A cysteine flanked by glycines sits in an exposed loop at the heart of this site, with hydrophobic side chains around it and lysines off to one side. The target is a 4Fe-4S binding protein from Clostridia, possibly a single domain of it, and the binder is an antibody Fv. All structures here are generated by a model, and every effect on binding is predicted by scoring them rather than measured.

Target sequence: MTCHFKILLNEKWCKDCGICAAYCPKTVLVINEMKKLIVAGEEKCIGCGLCEFRCPDMAITVEKREVK

Starting design: VH: QVQLVQSGAEVKKPGASVKVSCKASGYTFTDYFLSWVRQAPGQGIEWMGWILPLLGRTNYAQKVQGRVTMTTDRSTSTAYMDLRSLRSDDTAVYYCAREAEVVVGFDDEDDNKYVWGQGTTVTVSS VL: DVVMTQSPLSLPVTLGQPASISCRSSQSLLDDDGDSDLNWFQQRPGQSPRRLIYKASNRDSGVPDRFSGSGSGTDFTLKISRVEAEDVGFYYCMQDAGLYSTFGGGTKVEIK

Modelled complex:
């Protein structure tokens, strides 16, 4: 059984504060040179949930997806 | 001082289960990933998985998926690794390790250290 | 799974001389910051492992500066500039770039 994680970013709620990027142990979430949050490496996500837990605007959801 | 103290050696028969404990002290238990690895006699190190105590999230190596459960008791700062349906090739020294990074705005020397328990020998024999 | 291949498997060295251990991964370990998620561990005889190097080239606190790591992507090297008697033991690379971590097979360093 193989799984992947999908990061769902609500761009209306996200304030680009960078807290989720600071907590991401695999550098999946980054603030780019335009000071915008981007999902830059979703395939490397380990599903720890730190970004969901720490986001003060509740703009991020991490969903587990199984590959058949 | 960061310290991980593991339970004592175990001798088990094939088909049984073993539960190894890892008691943590000297740091905020919830704020670090805790990994389990094992090392069969005369062989290298095999990663088994991790748990994040803060959220109870786990991830297991494919080879042990379905046979392993990793848990914590936050009130005692203790992690557990339960391995079921034991086989002779599960004979190994099992280690818990605190990973170096919860990474959040804290540059303490202790936050940059990967810390290991002393190991627990599990022998599976008929 | 990402396969980590170390060489040599056994490394007899003379005290005071340099030693070099190679580790190659079957897939790139680069993250989006340009760091490589490659660690080096030392295991002295009869002891638990300890981490020496993280992100390919950063020494952990308390690790002597005779240890250095280099490399990026798929090819990595641990160097000991002047081997001391206490450096005897096994050395392992480990990748943690994704969902599953894997160790190399190990390199035994011994004094000849």
């Amino acid at each position: 059984m193989t799984c992947h994680f999908k990061i769902l970013l609500n761009e209306k709620w996200c304030k680009d504060c960078g807290i989720c990027a600071a907590y991401c142990p695999k550098t999946v979430l980054v603030i780019n040179e335009m000071k915008k949050l981007i999902v830059a490496g979703e395939e490397k996500c380990i599903g720890c949930g730190l970004c969901e837990f720490r986001c003060p605007d509740m703009a991020i959801t991490v969903e587990k997806r199984e590959v058949k | 001082q960061v310290q991980l103290v593991q339970s004592g050696a175990e001798v088990k028969k094939p088909g049984a289960s073993v539960k190894v404990s890892c008691k943590a002290s000297g740091y905020t238990f919830t704020d670090y990933f805790l990994s389990w690895v094992r090392q069969a006699p005369g062989q290298g190190i095999e990663w088994m998985g991790w748990i994040l105590p803060l959220l109870g999230r786990t991830n297991y190596a494919q080879k042990v998926q379905g046979r392993v459960t990793m848990t914590t008791d936050r009130s005692t700062s203790t992690a557990y690794m339960d391995l079921r349906s034991l086989r002779s090739d599960d004979t190994a020294v099992y280690y818990c390790a605190r990973e170096a990074e919860v990474v959040v705005g804290f540059d303490d020397e202790d936050d940059n250290k990967y810390v290991w328990g002393q190991g627990t020998t599990v022998t599976v024999s008929s | 799974d990402v396969v980590m291949t170390q060489s040599p498997l056994s490394l007899p060295v003379t005290l005071g001389q340099p030693a070099s251990i190679s580790c190659r991964s079957s897939q790139s370990l680069l993250d989006d910051d340009g760091d490589s998620d490659l660690n080096w561990f030392q295991q002295r005889p009869g002891q638990s492992p300890r981490r020496l190097i993280y992100k390919a080239s950063n020494r952990d606190s308390g690790v002597p500066d005779r240890f250095s790591g280099s490399g990026s992507g798929t090819d990595f090297t641990l160097k000991i500039s002047r081997v001391e008697a206490e450096d005897v033991g096994f050395y392992y690379c480990m990748q943690d770039a994704g969902l599953y971590s894997t160790f190399g097979g190990g390199t035994k360093v011994e004094i000849k």

The prefixes H: and L: mark the binder's heavy and light chains, and unprefixed residues belong to the target. Numbering runs sequentially along each chain. Each round alters the incumbent, the best design so far.

## Round 1: H:Arg57

What happens on changing H: arginine 57 to leucine? The modelled interaction gets weaker. In CDR-H2, the arginine lies against Cys48, hydrogen-bonds to the Gly47 backbone and forms a salt bridge with Glu52. Leucine can supply neither polar link, which may be why the variant cannot be placed reliably.

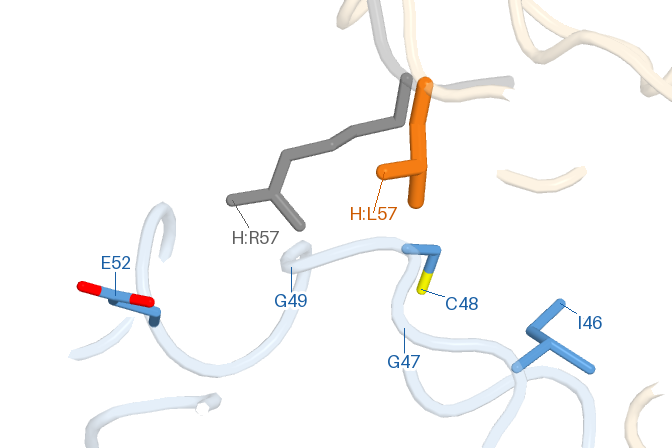
H: arginine 57 to leucine near Gly47, Cys48 and Glu52, with the old side chain gray, the new one orange and target residues blue. Here and below, any dashes link polar atoms that lie close in one sampled model; some don't hold up in repeat predictions, and the text doesn't count them.

## Round 2: L:Asp32 and L:Ala97

How does the design fare with L: aspartate 32 to isoleucine and L: alanine 97 to tyrosine? It is superior by the score and becomes the incumbent. In CDR-L1, the isoleucine trades a hydrogen bond to the Gly41 backbone for nonpolar contact with Ala40. In CDR-L3, where alanine only grazed Lys26 and Lys44, tyrosine rests against Glu43 and Lys44 and hydrogen-bonds to the glutamate.

Lys44 also loses its hydrogen bond to the L:Leu30 backbone but gains salt bridges with L:Asp31 and L:Asp37. Fuller coverage of this lysine plausibly helps, though neither change can be credited alone.

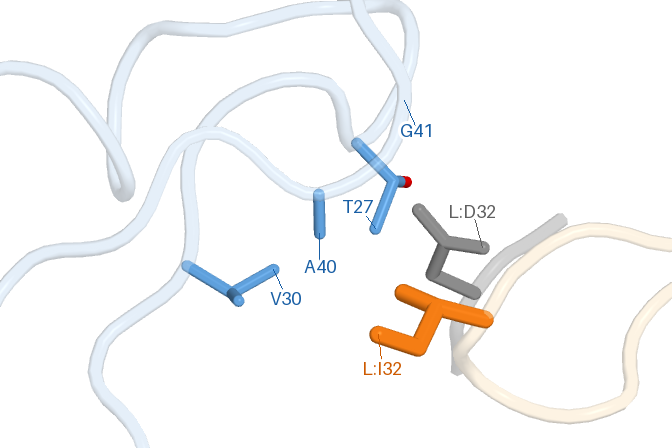
L: aspartate 32 to isoleucine, shown with Ala40 and Gly41.

## Round 3: H:Leu55

What does H: leucine 55 to phenylalanine do? The result is inferior by the score. Both side chains touch Gly49, Leu50 and Phe53, so the contacts do not explain the drop. Perhaps the rigid ring fits this patch less comfortably than branched leucine.

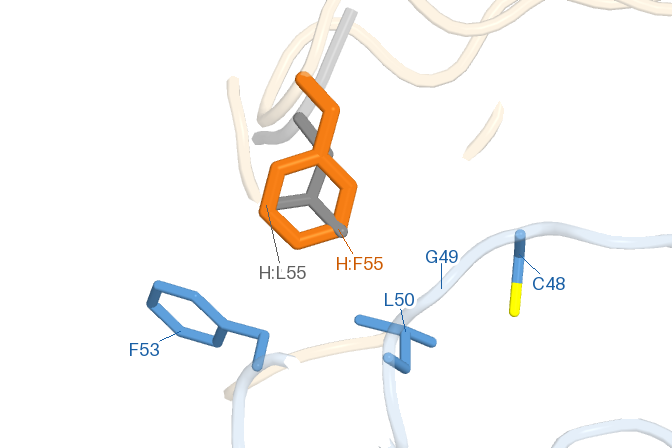
H: leucine 55 to phenylalanine beside Gly49, Leu50 and Phe53.

## Round 4: CDR-H2 and CDR-L3

What if H: leucine 55 to alanine and H: arginine 57 to leucine come with L: tyrosine 97 to glutamine and L: glycine 98 to asparagine? The modelled interaction gets far weaker, and no dependable pose emerges. The set removes the leucine covering Phe53, the charge paired with Glu52 and the ring beside Glu43, while adding bulk where glycine skimmed the target. Any of these could contribute.

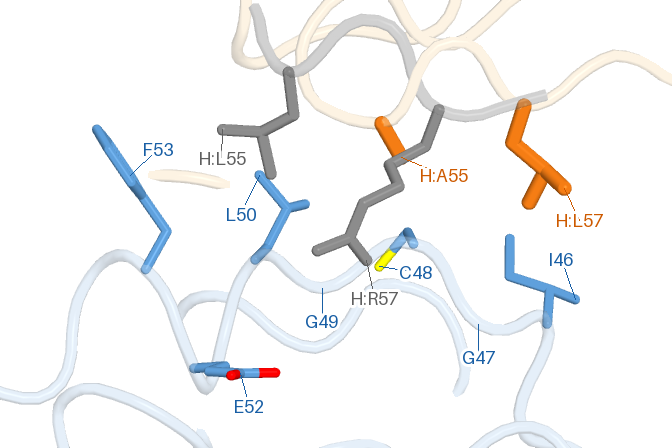
H: arginine 57 to leucine and H: leucine 55 to alanine, with Cys48, Leu50, Glu52 and Phe53.

## Round 5: H:Leu55 and L:Asp33

How do H: leucine 55 to tyrosine and L: aspartate 33 to phenylalanine work together? They are inferior to the incumbent by the score. The leucine was seated on the hydrophobic patch, while the aspartate hardly reached Thr27. The new rings' positions are uncertain, but the result is consistent with position 55 disfavoring aromatics.

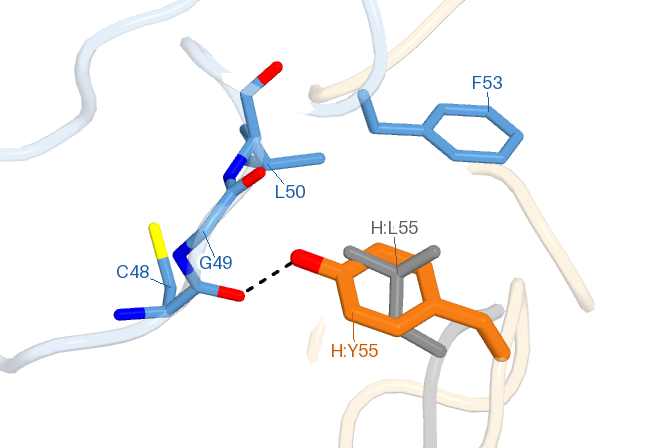
H: leucine 55 to tyrosine, drawn with Gly49, Leu50 and Phe53.

## Round 6: Both chains

What follows from H: leucine 55 to tyrosine, H: arginine 57 to glycine, L: tyrosine 97 to leucine and L: tyrosine 100 to lysine? A far weaker modelled interaction, with no trustworthy geometry. Glycine cannot pair with Glu52, and leucine lacks a hydroxyl for Glu43. L:Tyr100 had only brushed Thr2 and Cys3, so the other changes seem likelier causes, though none is isolated.

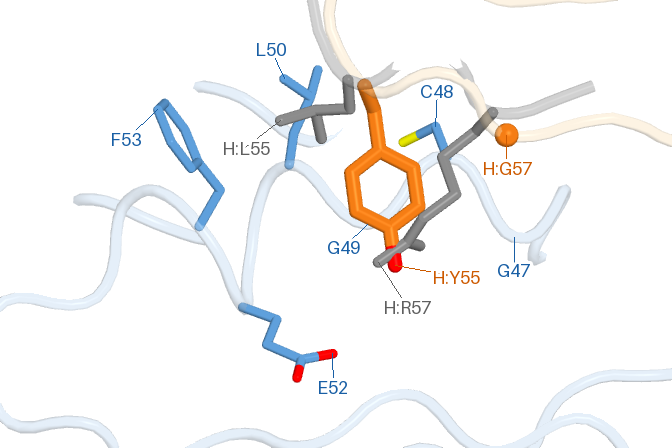
H: leucine 55 to tyrosine and H: arginine 57 to glycine near Gly47, Cys48, Glu52 and Phe53.

## Round 7: CDR-H2 and CDR-H3

What comes of H: leucine 52 to arginine, H: leucine 54 to phenylalanine, H: valine 102 to threonine and H: valine 103 to serine? By the score the design is far inferior, and the model cannot settle on a pose. Of the replaced residues, only H:Leu52 made firm contact, with Leu50. A charge against that greasy side chain is a plausible culprit, but an unproven one.

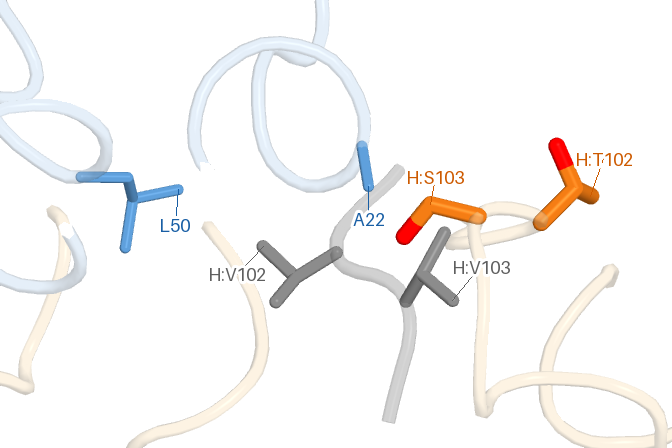
H: valine 103 to serine and H: valine 102 to threonine, laid onto the earlier design's pose, with Ala22 and Leu50.

## Round 8: L:Leu99

What is the effect of L: leucine 99 to alanine? The modelled interaction gets stronger, and the change carries forward. Leucine lay against Cys3, Phe5 and Ile46, whereas alanine meets His4, as L:Tyr100 now does too. H:Arg57 loses its hydrogen bond to Gly47. These contacts offer no clear reason for the gain, though a smaller side chain may ease crowding near the target's N-terminal strand.

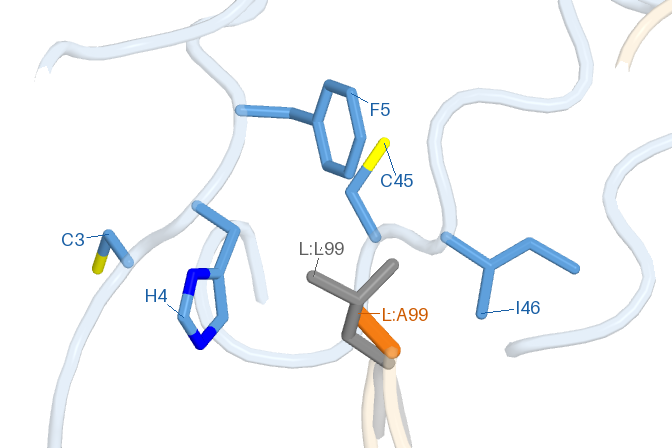
L: leucine 99 to alanine among Cys3, His4, Phe5 and Ile46.

## Round 9: CDR-H3 and the light chain

Where do H: valine 104 to asparagine, L: aspartate 37 to glutamate, L: aspartate 96 to asparagine and L: tyrosine 97 to lysine leave the design? Inferior by the score. H:Asn104 gains a hydrogen bond to Arg54, and L:Asn96 keeps the backbone bond to Lys26. However, L:Glu37 gives up the salt bridge with Lys44, and L:Lys97 loses Glu43 while placing a positive charge beside Lys44. A poorer environment for that lysine may outweigh the new bond.

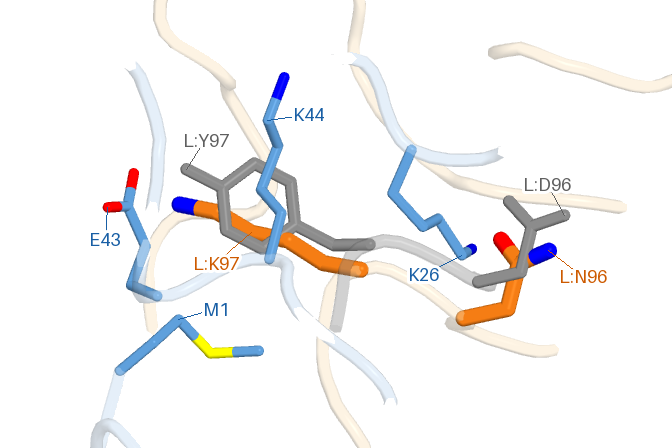
L: tyrosine 97 to lysine and L: aspartate 96 to asparagine, with Lys26, Glu43 and Lys44.

## Round 10: L:Asp33

Does L: aspartate 33 to glutamine make a difference? The modelled interaction is essentially unchanged, so the incumbent stays. The longer glutamine settles against Thr27, which aspartate scarcely reached, but that contact apparently adds little.

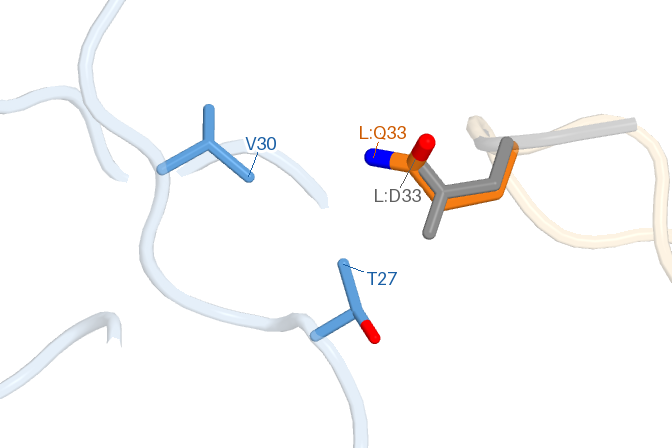
L: aspartate 33 to glutamine near Thr27 and Val30.

## Round 11: H:Arg57

How does H: arginine 57 to leucine behave in the present incumbent? The modelled interaction gets far weaker, and the pose is again unreliable. Here the arginine has no bond to Gly47, but still touches Cys48 and pairs with Glu52. That points to the salt bridge as an important part of its role.

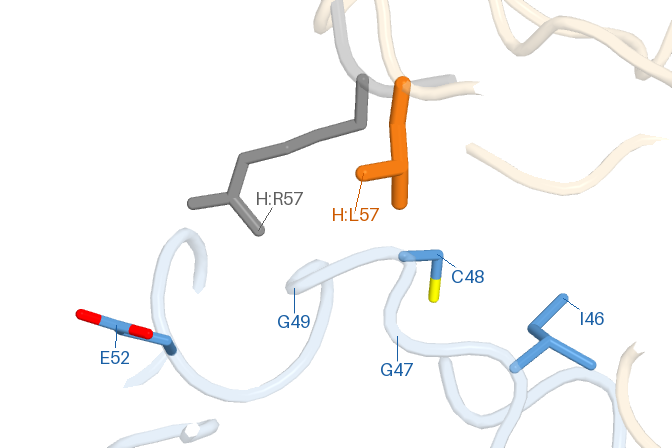
H: arginine 57 to leucine, shown with Cys48 and Glu52.

## Round 12: H:Leu54 and H:Asn59

What about H: leucine 54 to glutamine with H: asparagine 59 to phenylalanine? The pair is inferior by the score. Glutamine exchanges contact with Phe53 for a hydrogen bond to Arg54, and phenylalanine reaches His4 and Phe5, where asparagine only grazed Ile46. H:Arg57 regains its bond to Gly47, while H:Phe33 leaves Leu50. The lost hydrophobic contacts may cost more than the new ones return.

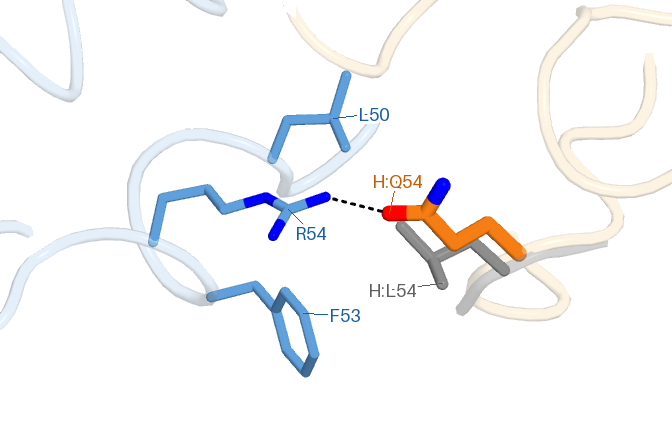
H: leucine 54 to glutamine beside Leu50, Phe53 and Arg54.

## Round 13: CDR-H2 and CDR-L1

What happens when H: leucine 54 to glutamine and H: asparagine 59 to phenylalanine are joined by L: aspartate 33 to glutamine and L: aspartate 37 to tryptophan? The modelled interaction gets far stronger, and all four pass into the new incumbent.

Tryptophan replaces the salt bridge to Lys44 with contact against both Lys26 and Lys44, whose long hydrocarbon stems suit a broad ring. L:Gln33 hydrogen-bonds to Lys44 and the Thr27 backbone. H:Gln54 bonds to Arg54, and H:Phe59 meets Cys3 and Phe5. Elsewhere, the His4 contacts disappear, H:Arg57 bonds to the Cys48 backbone, and framework residue H:Gln62 bonds to Met1 and Thr2.

The other three changes gave no gain in rounds 10 and 12, so the tryptophan looks pivotal, although it may depend on them.

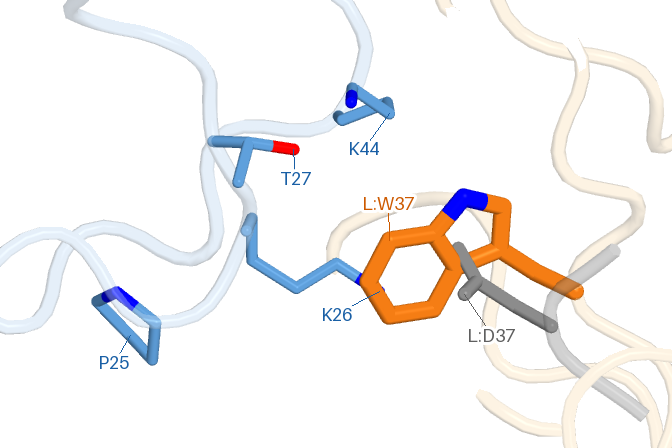
L: aspartate 37 to tryptophan, with Lys26, Thr27 and Lys44.

## Round 14: H:Arg57 and H:Val103

How do H: arginine 57 to serine and H: valine 103 to threonine compare with the incumbent? They weaken the modelled interaction. Serine keeps the hydrogen bond to the Cys48 backbone but loses the Glu52 salt bridge, and threonine abandons valine's contact with Leu50. Met1 gains light-chain neighbors as the H:Gln62 bonds break. The missing charge fits earlier rounds, but the blame may be shared.

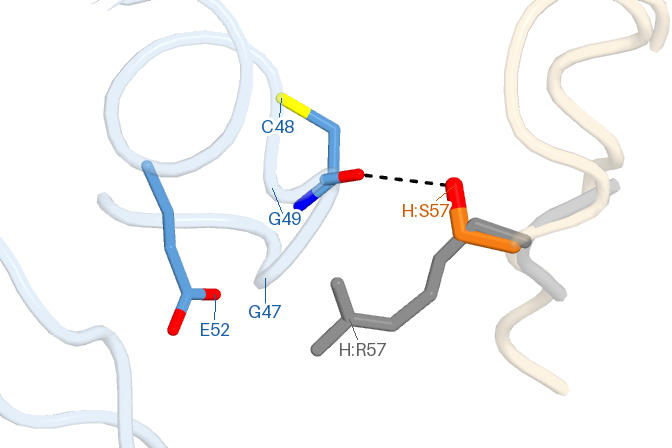
H: arginine 57 to serine near Cys48 and Glu52.

## Round 15: L:Trp37

What does L: tryptophan 37 to serine bring? A design far inferior by the score. Serine has no lasting contact with the target, where the ring touched both lysines. L:Gln33 also loses its bond to Thr27, H:Phe59 leaves Cys3 and H:Gln62 releases Thr2. This single change suggests that the tryptophan helps steady the wider interface.

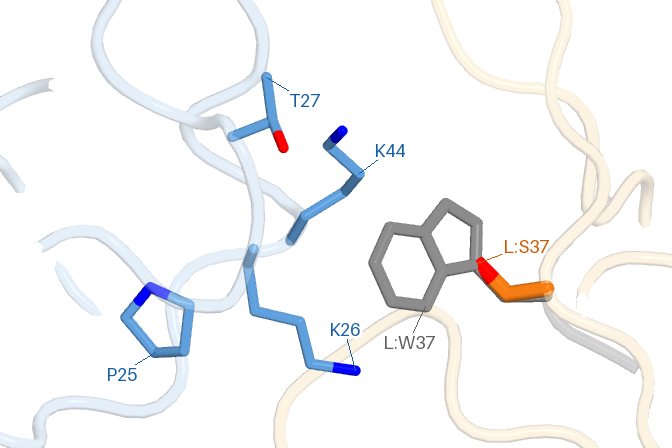
L: tryptophan 37 to serine, drawn with Lys26 and Lys44.

## The resulting design

The best design is that of round 13, which also carries the changes from rounds 2 and 8. It is far superior to the start by the score, and its predicted interface is confident.

Final design: VH: QVQLVQSGAEVKKPGASVKVSCKASGYTFTDYFLSWVRQAPGQGIEWMGWILPQLGRTFYAQKVQGRVTMTTDRSTSTAYMDLRSLRSDDTAVYYCAREAEVVVGFDDEDDNKYVWGQGTTVTVSS VL: DVVMTQSPLSLPVTLGQPASISCRSSQSLLDIQGDSWLNWFQQRPGQSPRRLIYKASNRDSGVPDRFSGSGSGTDFTLKISRVEAEDVGFYYCMQDYGAYSTFGGGTKVEIK

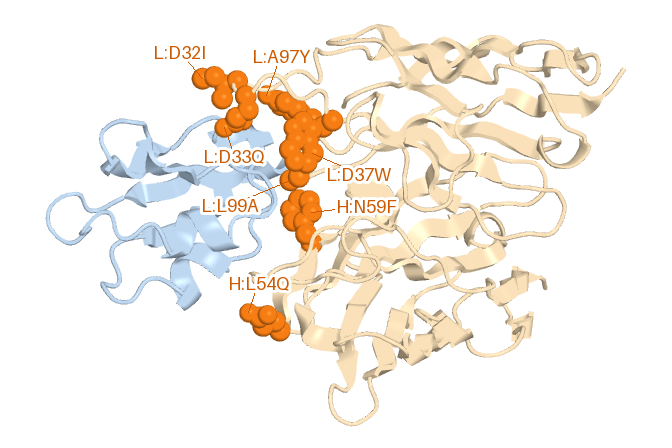
The whole final complex, with the target pale blue, the binder pale orange and side chains that differ from the start as orange spheres.

## What this target wants

The predictions favor a hydrophobic center, with H:Phe33 and H:Trp50 over Ile46 and Cys48, and H:Leu52 and H:Leu55 against Leu50. At its edge they favor a long, positive side chain at H:57 to reach Glu52.

Around Lys26 and Lys44, they favor a broad aromatic at L:37, supported by acidic L:Asp31, polar L:Gln33 and L:Tyr97, which also bonds to Glu43. Near the N-terminal strand, alanine is preferred to leucine at L:99. L:Ile32, H:Gln54 and H:Phe59 belong to favored combinations, but their individual value is unresolved.

The predictions argue against removing the arginine at H:57, putting an aromatic ring at H:55 or shrinking L:37 to serine.